# A nanobody against MoeD, side chain by side chain

Our target was MoeD, a predicted bacterial molybdopterin biosynthesis protein.

Target sequence: MIKIHLNLFVTLSKYLPENSECFEIFENTSVEKLIFDLGIPLDFVKLIFINGKRQDLNYQLKHNDRVGLFPPVGGG

Starting nanobody, numbered sequentially along the chain: QVQLQESGGGLVQAGGSLRLSCTTSGFTSDRDVDSWFRQAPGEEREFVGAISRNGGYIDYADSVKGRFTISRDNAKNTFYLQMNSLKTEDTAVYYCAKTVIIEDGDDEYVDEYWGQGTQVTVSS

Backbone model:
Amino acid sequence: MIKIHLNLFVTLSKYLPENSECFEIFENTSVEKLIFDLGIPLDFVKLIFINGKRQDLNYQLKHNDRVGLFPPVGGG
Amino acid sequence: QVQLQESGGGLVQAGGSLRLSCTTSGFTSDRDVDSWFRQAPGEEREFVGAISRNGGYIDYADSVKGRFTISRDNAKNTFYLQMNSLKTEDTAVYYCAKTVIIEDGDDEYVDEYWGQGTQVTVSS
């Protein structure tokens, strides 16, 4: 088990679990798996940030990662 | 750096209206998202609403839809929260926030900036 910090931006904040500052996950969990486990439809997540830097769905989460999920907000 | 300052909080009777302002300074980008959050004593911070810089994206928490309106005035670097039909459960410290997405070559980074908060108290 590893622990991560979750920051769900804007409208995604409603999916924030109770223990978001110290959220336990299995080792070798991808961001995609995390999104599924949080109950967030995948198309609600536009950008993924790990420790402030953009990453993709295949990123393998590490102990103490700060995970930010950002929704589609383009108005184009 | 980005700086935010809320104003317009105060005491208001239930059913009344109040308009909050958030004045921003410093770096901005076309991808900024400006948001309002609130936190009542002993509770977690709650999303209230958000607006994109170009105004094409606006969204609200279910608890405030139809009563609160977000708007912006880019000439003044200010965005607003118009709160109507206020209820006692709207009592909270209201925070404005700005989420900035920064591009550096092929990389993207996110920063989030917060104001200090303004108290809104709704009396019955």

All structures and shifts in binding here were predicted by a computational model, and none was observed in an experiment.

## The binder's CDR2 and Tyr109

In the first step, incorporating S52L and Y109N was predicted to reduce affinity sharply. In the binder, Ser52 of CDR2 had just grazed target Val73, while Tyr109 of CDR3 had rested against target Lys53. The variant could not be placed reliably, so we had no new contacts to inspect. The starting design remained the parent sequence, the best so far and the base for the next change.

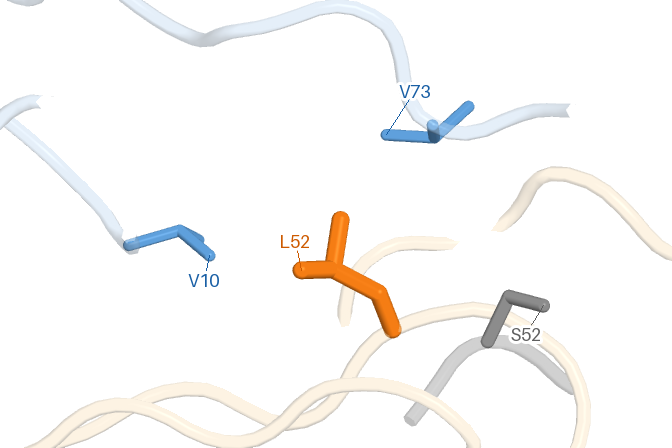
S52L near target Val10 and Val73, with the old side chain in gray, the new one in orange and target residues in blue. Dashes in these pictures mark polar contacts in a single prediction; the text goes by what most predictions agree on, which may be fewer bonds.

Next, G56Y with Y109Q appeared in this model to leave the binder far worse at binding. Binder Gly56, in CDR2, had only brushed target Gly75, and the variant found no convincing position. A bulky ring there may have been hard to accommodate, or glutamine may have been a poor substitute against target Lys53. Neither change was kept.

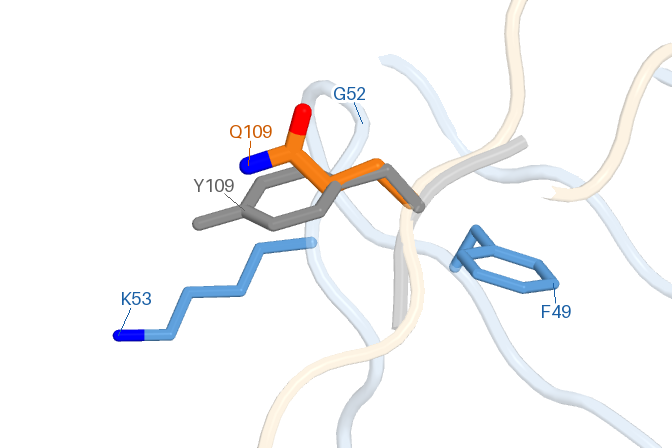
Y109Q beside target Phe49, Gly52 and Lys53.

Step three put S52L and Y109L on the binder, and predicted affinity fell far below that of the parent sequence. Leucine offered target Lys53 a nonpolar neighbor, yet no dependable complex emerged. With S52L also present, we could not tell how much either change had cost.

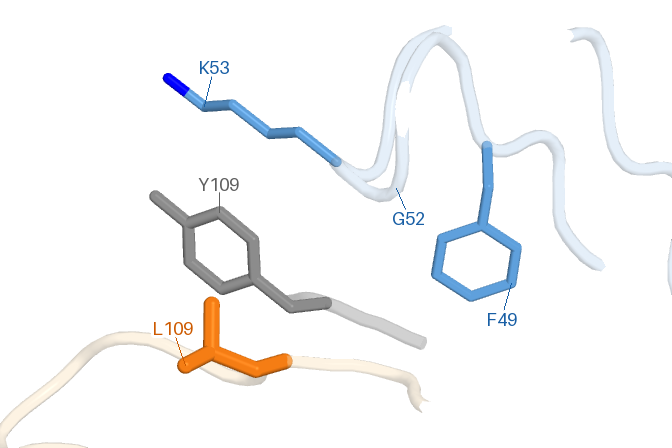
Y109L laid onto the parent's pose, near target Phe49, Gly52 and Lys53.

Carrying Y57H and Y109W, the binder formed a weaker predicted interaction than the parent sequence. Its Tyr57, in CDR2, had lain against target Val10 and Val73, and a smaller, more polar histidine may have suited those valines less well. Both positions stayed aromatic, but the variant's placement was uncertain, and the pair was dropped.

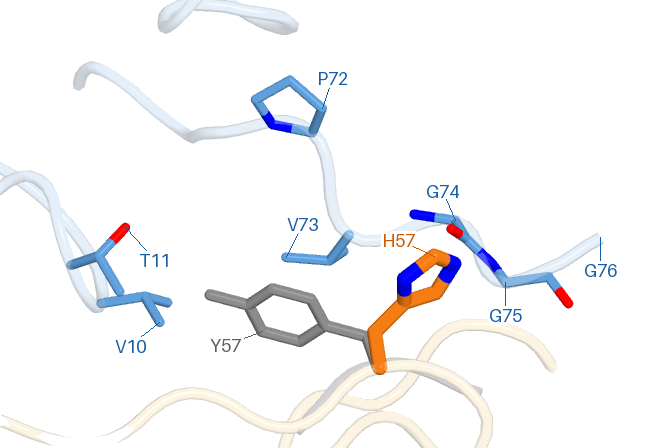
Y57H laid onto the parent's pose, with target Val10, Thr11 and Pro72 through Gly76.

## CDR3 and the target's phenylalanines

In step five, T99I yielded a binder expected to grip the target less firmly. Binder Thr99, in CDR3, had nestled against target Phe9 and Phe70. You might think such greasy neighbors would welcome isoleucine, but the model lost confidence in the complex. Perhaps the site was tailored to threonine's size and shape. Thr99 stayed.

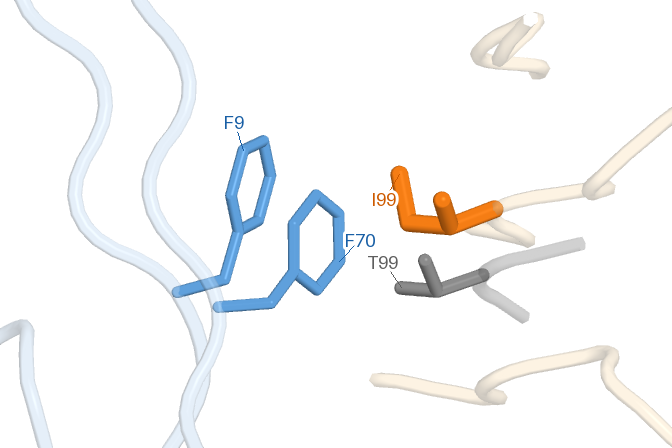
T99I next to target Phe9 and Phe70.

The computed effect of I101T with Y109I was strongly negative. Binder Ile101 had leaned on target Phe49 and Phe70, and threonine offered those rings less hydrocarbon to bury. The other change removed the ring beside target Lys53. Either loss could have mattered, and there was no trustworthy structure to consult.

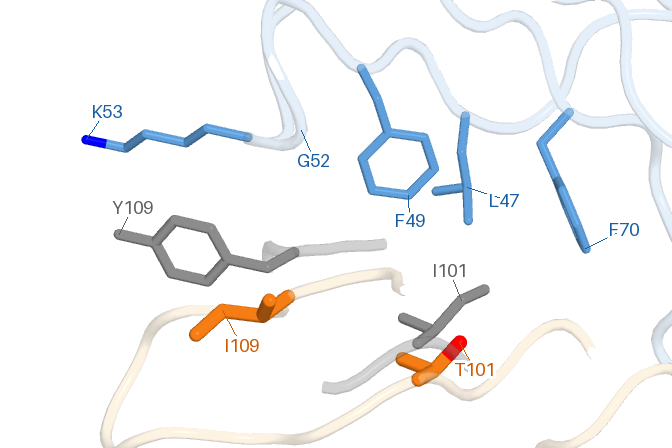
I101T and Y109I laid onto the parent's pose, among target Leu47, Phe49, Gly52, Lys53 and Phe70.

Incorporating V110P and E112M, in step seven, was predicted to reduce affinity. Binder Val110 had touched target Phe9, Phe49 and Gly52, sharing a backbone hydrogen bond with that glycine, while binder Glu112 had met target Phe9. Proline has no amide hydrogen and restricts the chain, so it may have upset the backbone pairing, although the variant's geometry was too uncertain to show this.

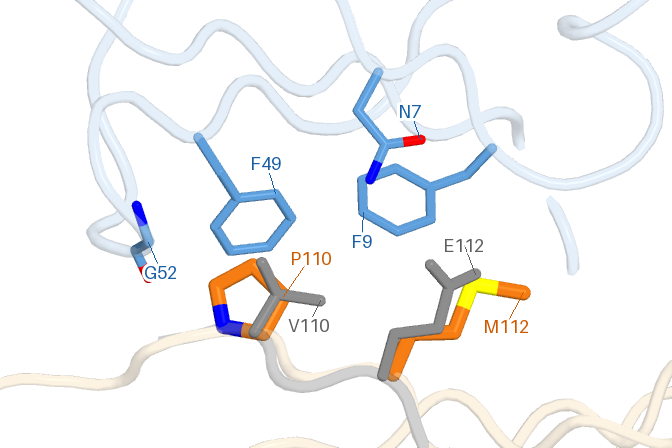
V110P and E112M laid onto the parent's pose, near target Asn7, Phe9, Phe49 and Gly52.

In the model, D59H with V110E appeared to leave the binder worse at binding MoeD. Binder Asp59, in CDR2, had sat against target Thr11, and no clear binding mode survived the changes. Putting a charged glutamate beside target Phe9 and Phe49 was a plausible cost, since charges resist leaving water, but the histidine could have contributed too.

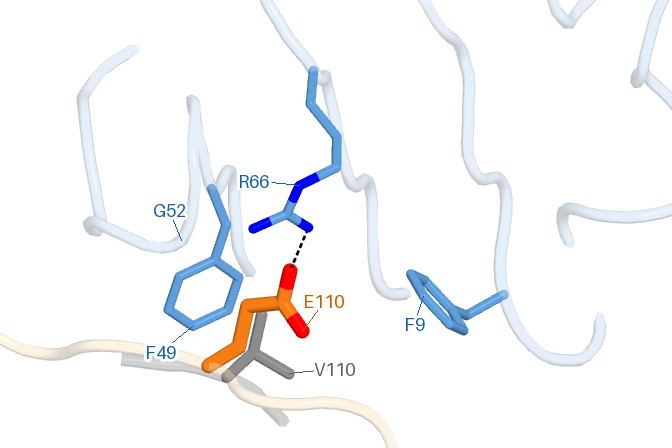
V110E with target Phe9, Phe49, Gly52 and Arg66.

Step nine put Y57W and V110I on the binder, and predicted affinity rose above that of the parent sequence. Binder Trp57 kept target Val10 and Val73 and also reached Thr11 and Gly74. Binder Ile110 preserved the valine's contacts, including the backbone hydrogen bond, and extended to target Phe70. Both side chains had grown while keeping their character, presumably burying more surface, though we could not divide the credit. This variant became the parent sequence.

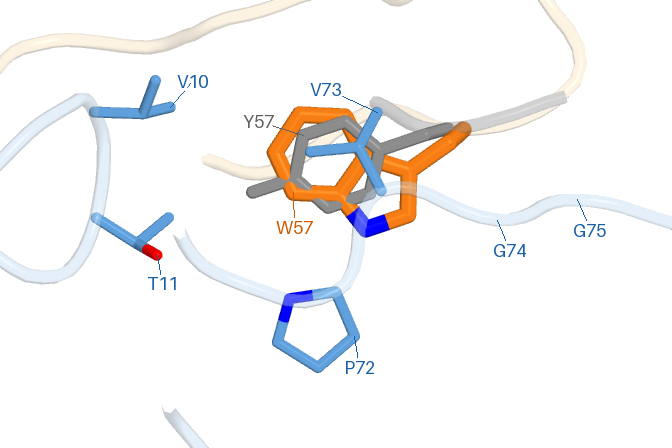
Y57W beside target Val10, Thr11 and Pro72 through Gly75.

Carrying Y109L alone, the binder formed a weaker modelled interaction than this new parent sequence. Leucine still lay against target Lys53, so the contacts did not explain the loss. A flat aromatic ring may simply have suited the long lysine side chain better. Unlike the earlier pairs, this step showed a cost belonging to binder position 109 itself.

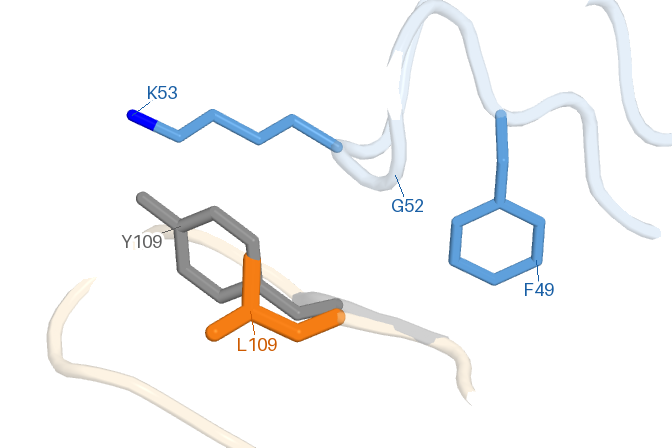
Y109L alongside target Phe49, Gly52 and Lys53.

Y109W with E112Y then yielded a binder predicted to grip far less firmly. The changes put larger rings where the binder had met target Lys53 and Phe9, and the model could not settle on a complex. Crowding was one possible reason; extra aromatic surface was evidently no general recipe.

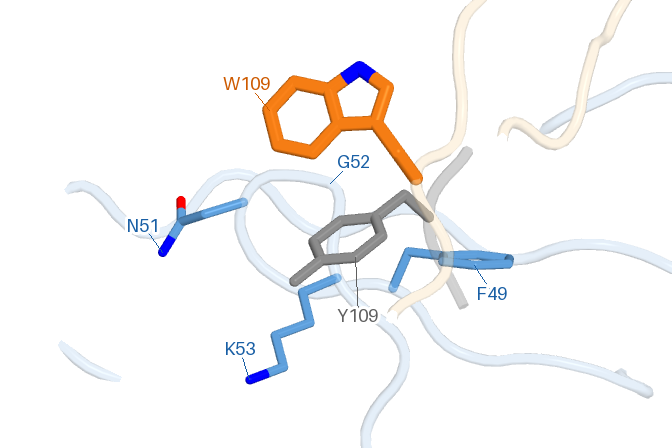
Y109W laid onto the parent's pose, near target Phe49, Asn51, Gly52 and Lys53.

In step twelve, the predicted effect of I101V on binding was strongly negative. Binder Ile101 had spanned target Phe49 and Phe70, whereas valine reached only Phe49. The two side chains differed by just one carbon, which suggested that the reach to Phe70 mattered a great deal. Ile101 was retained.

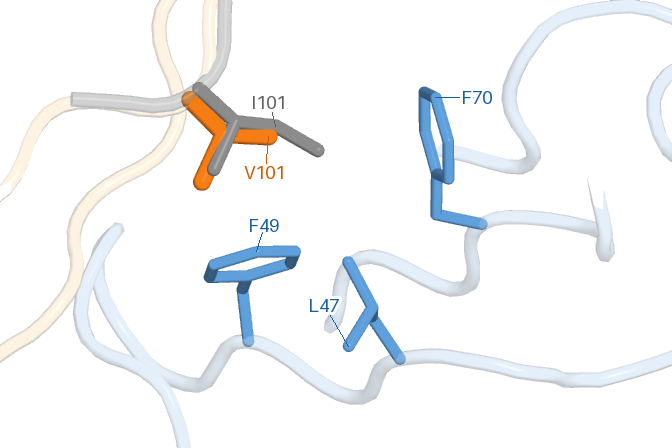
I101V with target Leu47, Phe49 and Phe70.

## The target's C-terminal tail and the flanks of CDR3

Incorporating S52N was predicted to boost affinity. Where binder Ser52 had only skimmed target Val73, asparagine made a hydrogen bond to that residue's backbone. Its longer polar side chain apparently bridged a gap that serine could not. Binder Trp57 lost its contact with target Gly74, but the balance was favorable, and Asn52 joined the parent sequence.

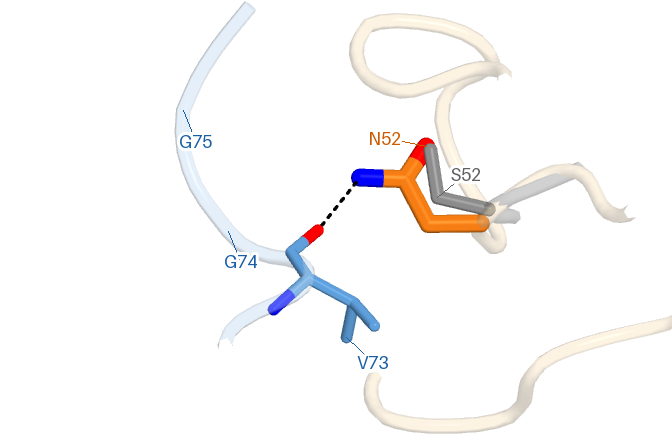
S52N beside target Val73, Gly74 and Gly75.

In step fourteen, T99P with D107E appeared in the model to leave the binder worse at binding. Binder Pro99 still touched target Phe9 and Phe70, and binder Glu107 kept the aspartate's contact and salt bridge with target Lys53. The contacts therefore offered no explanation. Backbone strain from proline, or the flexibility of a longer acid, remained guesses.

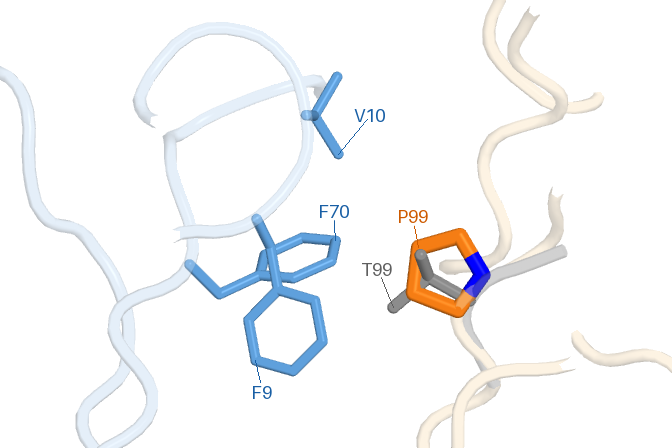
T99P near target Phe9, Val10 and Phe70.

With N52F and Y109Q on the binder, computed affinity dropped steeply relative to the parent sequence. Phenylalanine's side chain could not supply the hydrogen bond to target Val73, and glutamine removed the ring beside target Lys53. No reliable arrangement was found, but the earlier single changes at these positions suggested that both losses could have hurt.

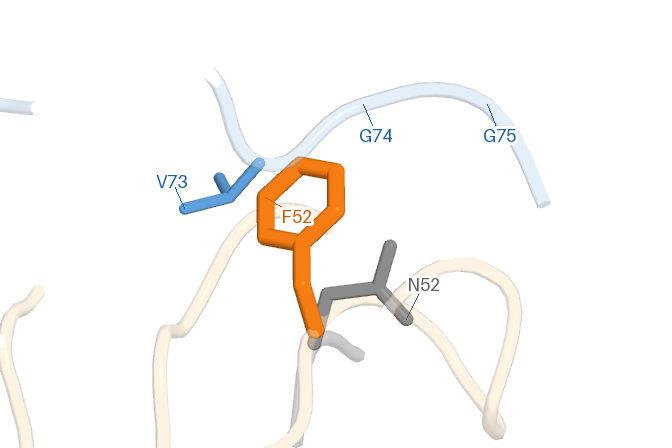
N52F laid onto the parent's pose, by target Val73, Gly74 and Gly75.

Carrying G56S and D111Y, the binder formed a stronger predicted interaction than the parent sequence. Binder Ser56 only brushed target Gly75, as glycine had, and CDR3 position 111 made no consistent contact before or after. The contacts left this gain unexplained, although an effect on loop shape was conceivable. Both changes were carried forward.

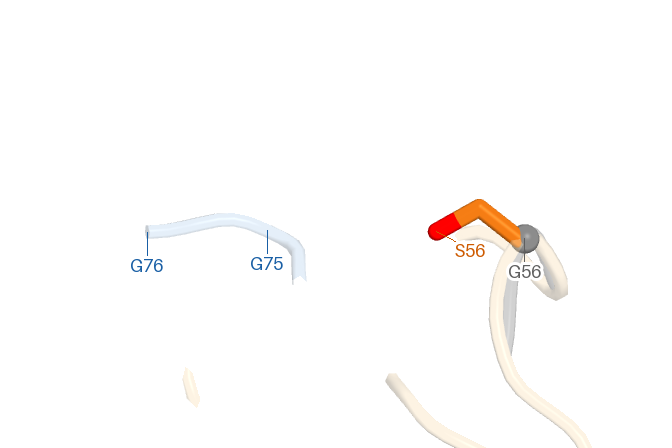
G56S near target Gly75 and Gly76.

## Around target Phe9 and Phe70

In step seventeen, I110F with E112L yielded a binder expected to hold the target much less firmly. Binder Ile110 had fitted among target Phe9, Phe49, Gly52 and Phe70, with binder Glu112 also against Phe9. The variant had no credible placement. A rigid ring may have overfilled the site, though the leucine could not be cleared of blame.

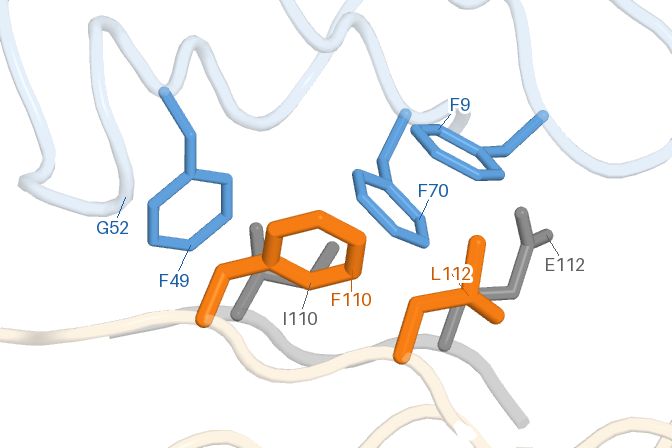
I110F and E112L among target Phe9, Phe49, Gly52 and Phe70.

The modelled effect of V33I with I110V was strongly negative. In the binder's CDR1, Ile33 touched target Val10, Phe70 and Val73, just as Val33 had in the parent sequence. Binder Val110 kept the backbone hydrogen bond but lost target Phe70. That echoed I101V, although extra bulk at position 33 might also have been costly. Neither change was kept.

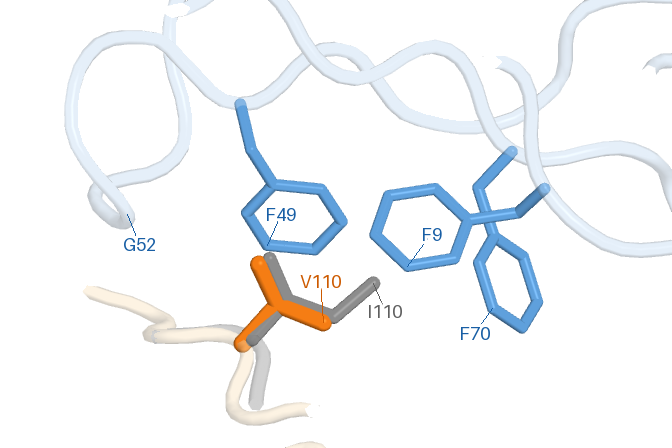
I110V with target Phe9, Phe49, Gly52 and Phe70.

## The whole interface

The best design came from step sixteen and carried S52N, G56S, Y57W, V110I and D111Y. It was predicted to bind far better than the starting nanobody, with a confidently modelled interface.

Final sequence: QVQLQESGGGLVQAGGSLRLSCTTSGFTSDRDVDSWFRQAPGEEREFVGAINRNGSWIDYADSVKGRFTISRDNAKNTFYLQMNSLKTEDTAVYYCAKTVIIEDGDDEYIYEYWGQGTQVTVSS

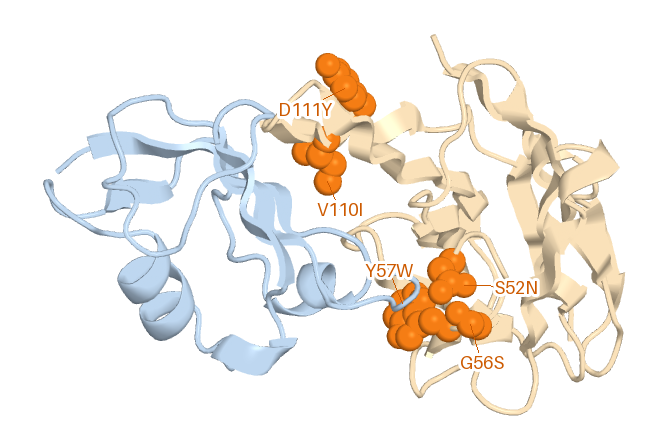
The final complex, with the target in pale blue, the binder in pale orange and side chains that differ from the start as orange spheres.

So what did MoeD want from a binder? Over target Phe9, Phe49 and Phe70, the predictions favored closely fitted aliphatic side chains: isoleucines at binder positions 101 and 110, each long enough to reach Phe70, with a compact Thr99 nearby. Around target Val10, Thr11 and Val73, the favored design offered a broad Trp57 ring, supported by binder Val33, Asp59 and framework Phe47, while binder Asn52 supplied a polar partner for the Val73 backbone.

Along the target's Gly52 to Arg54 stretch, that design kept backbone hydrogen bonds from binder Ile110 and Glu108. It also kept salt bridges from binder Asp107 to target Lys53 and from binder Glu108 to target Arg54, though neither charge was ever removed as a test. Binder Tyr109 lay against Lys53, and every variant that replaced it fared worse.

The predictions argued most directly against shortening binder Ile101, putting isoleucine at 99 or putting leucine at 109. Less certainly, because the changes came in pairs, they disfavored proline, charge or an aromatic ring at 110, and replacing Glu112. Overall, they favored modest extensions that kept a side chain's chemistry and reached a nearby target surface or backbone partner.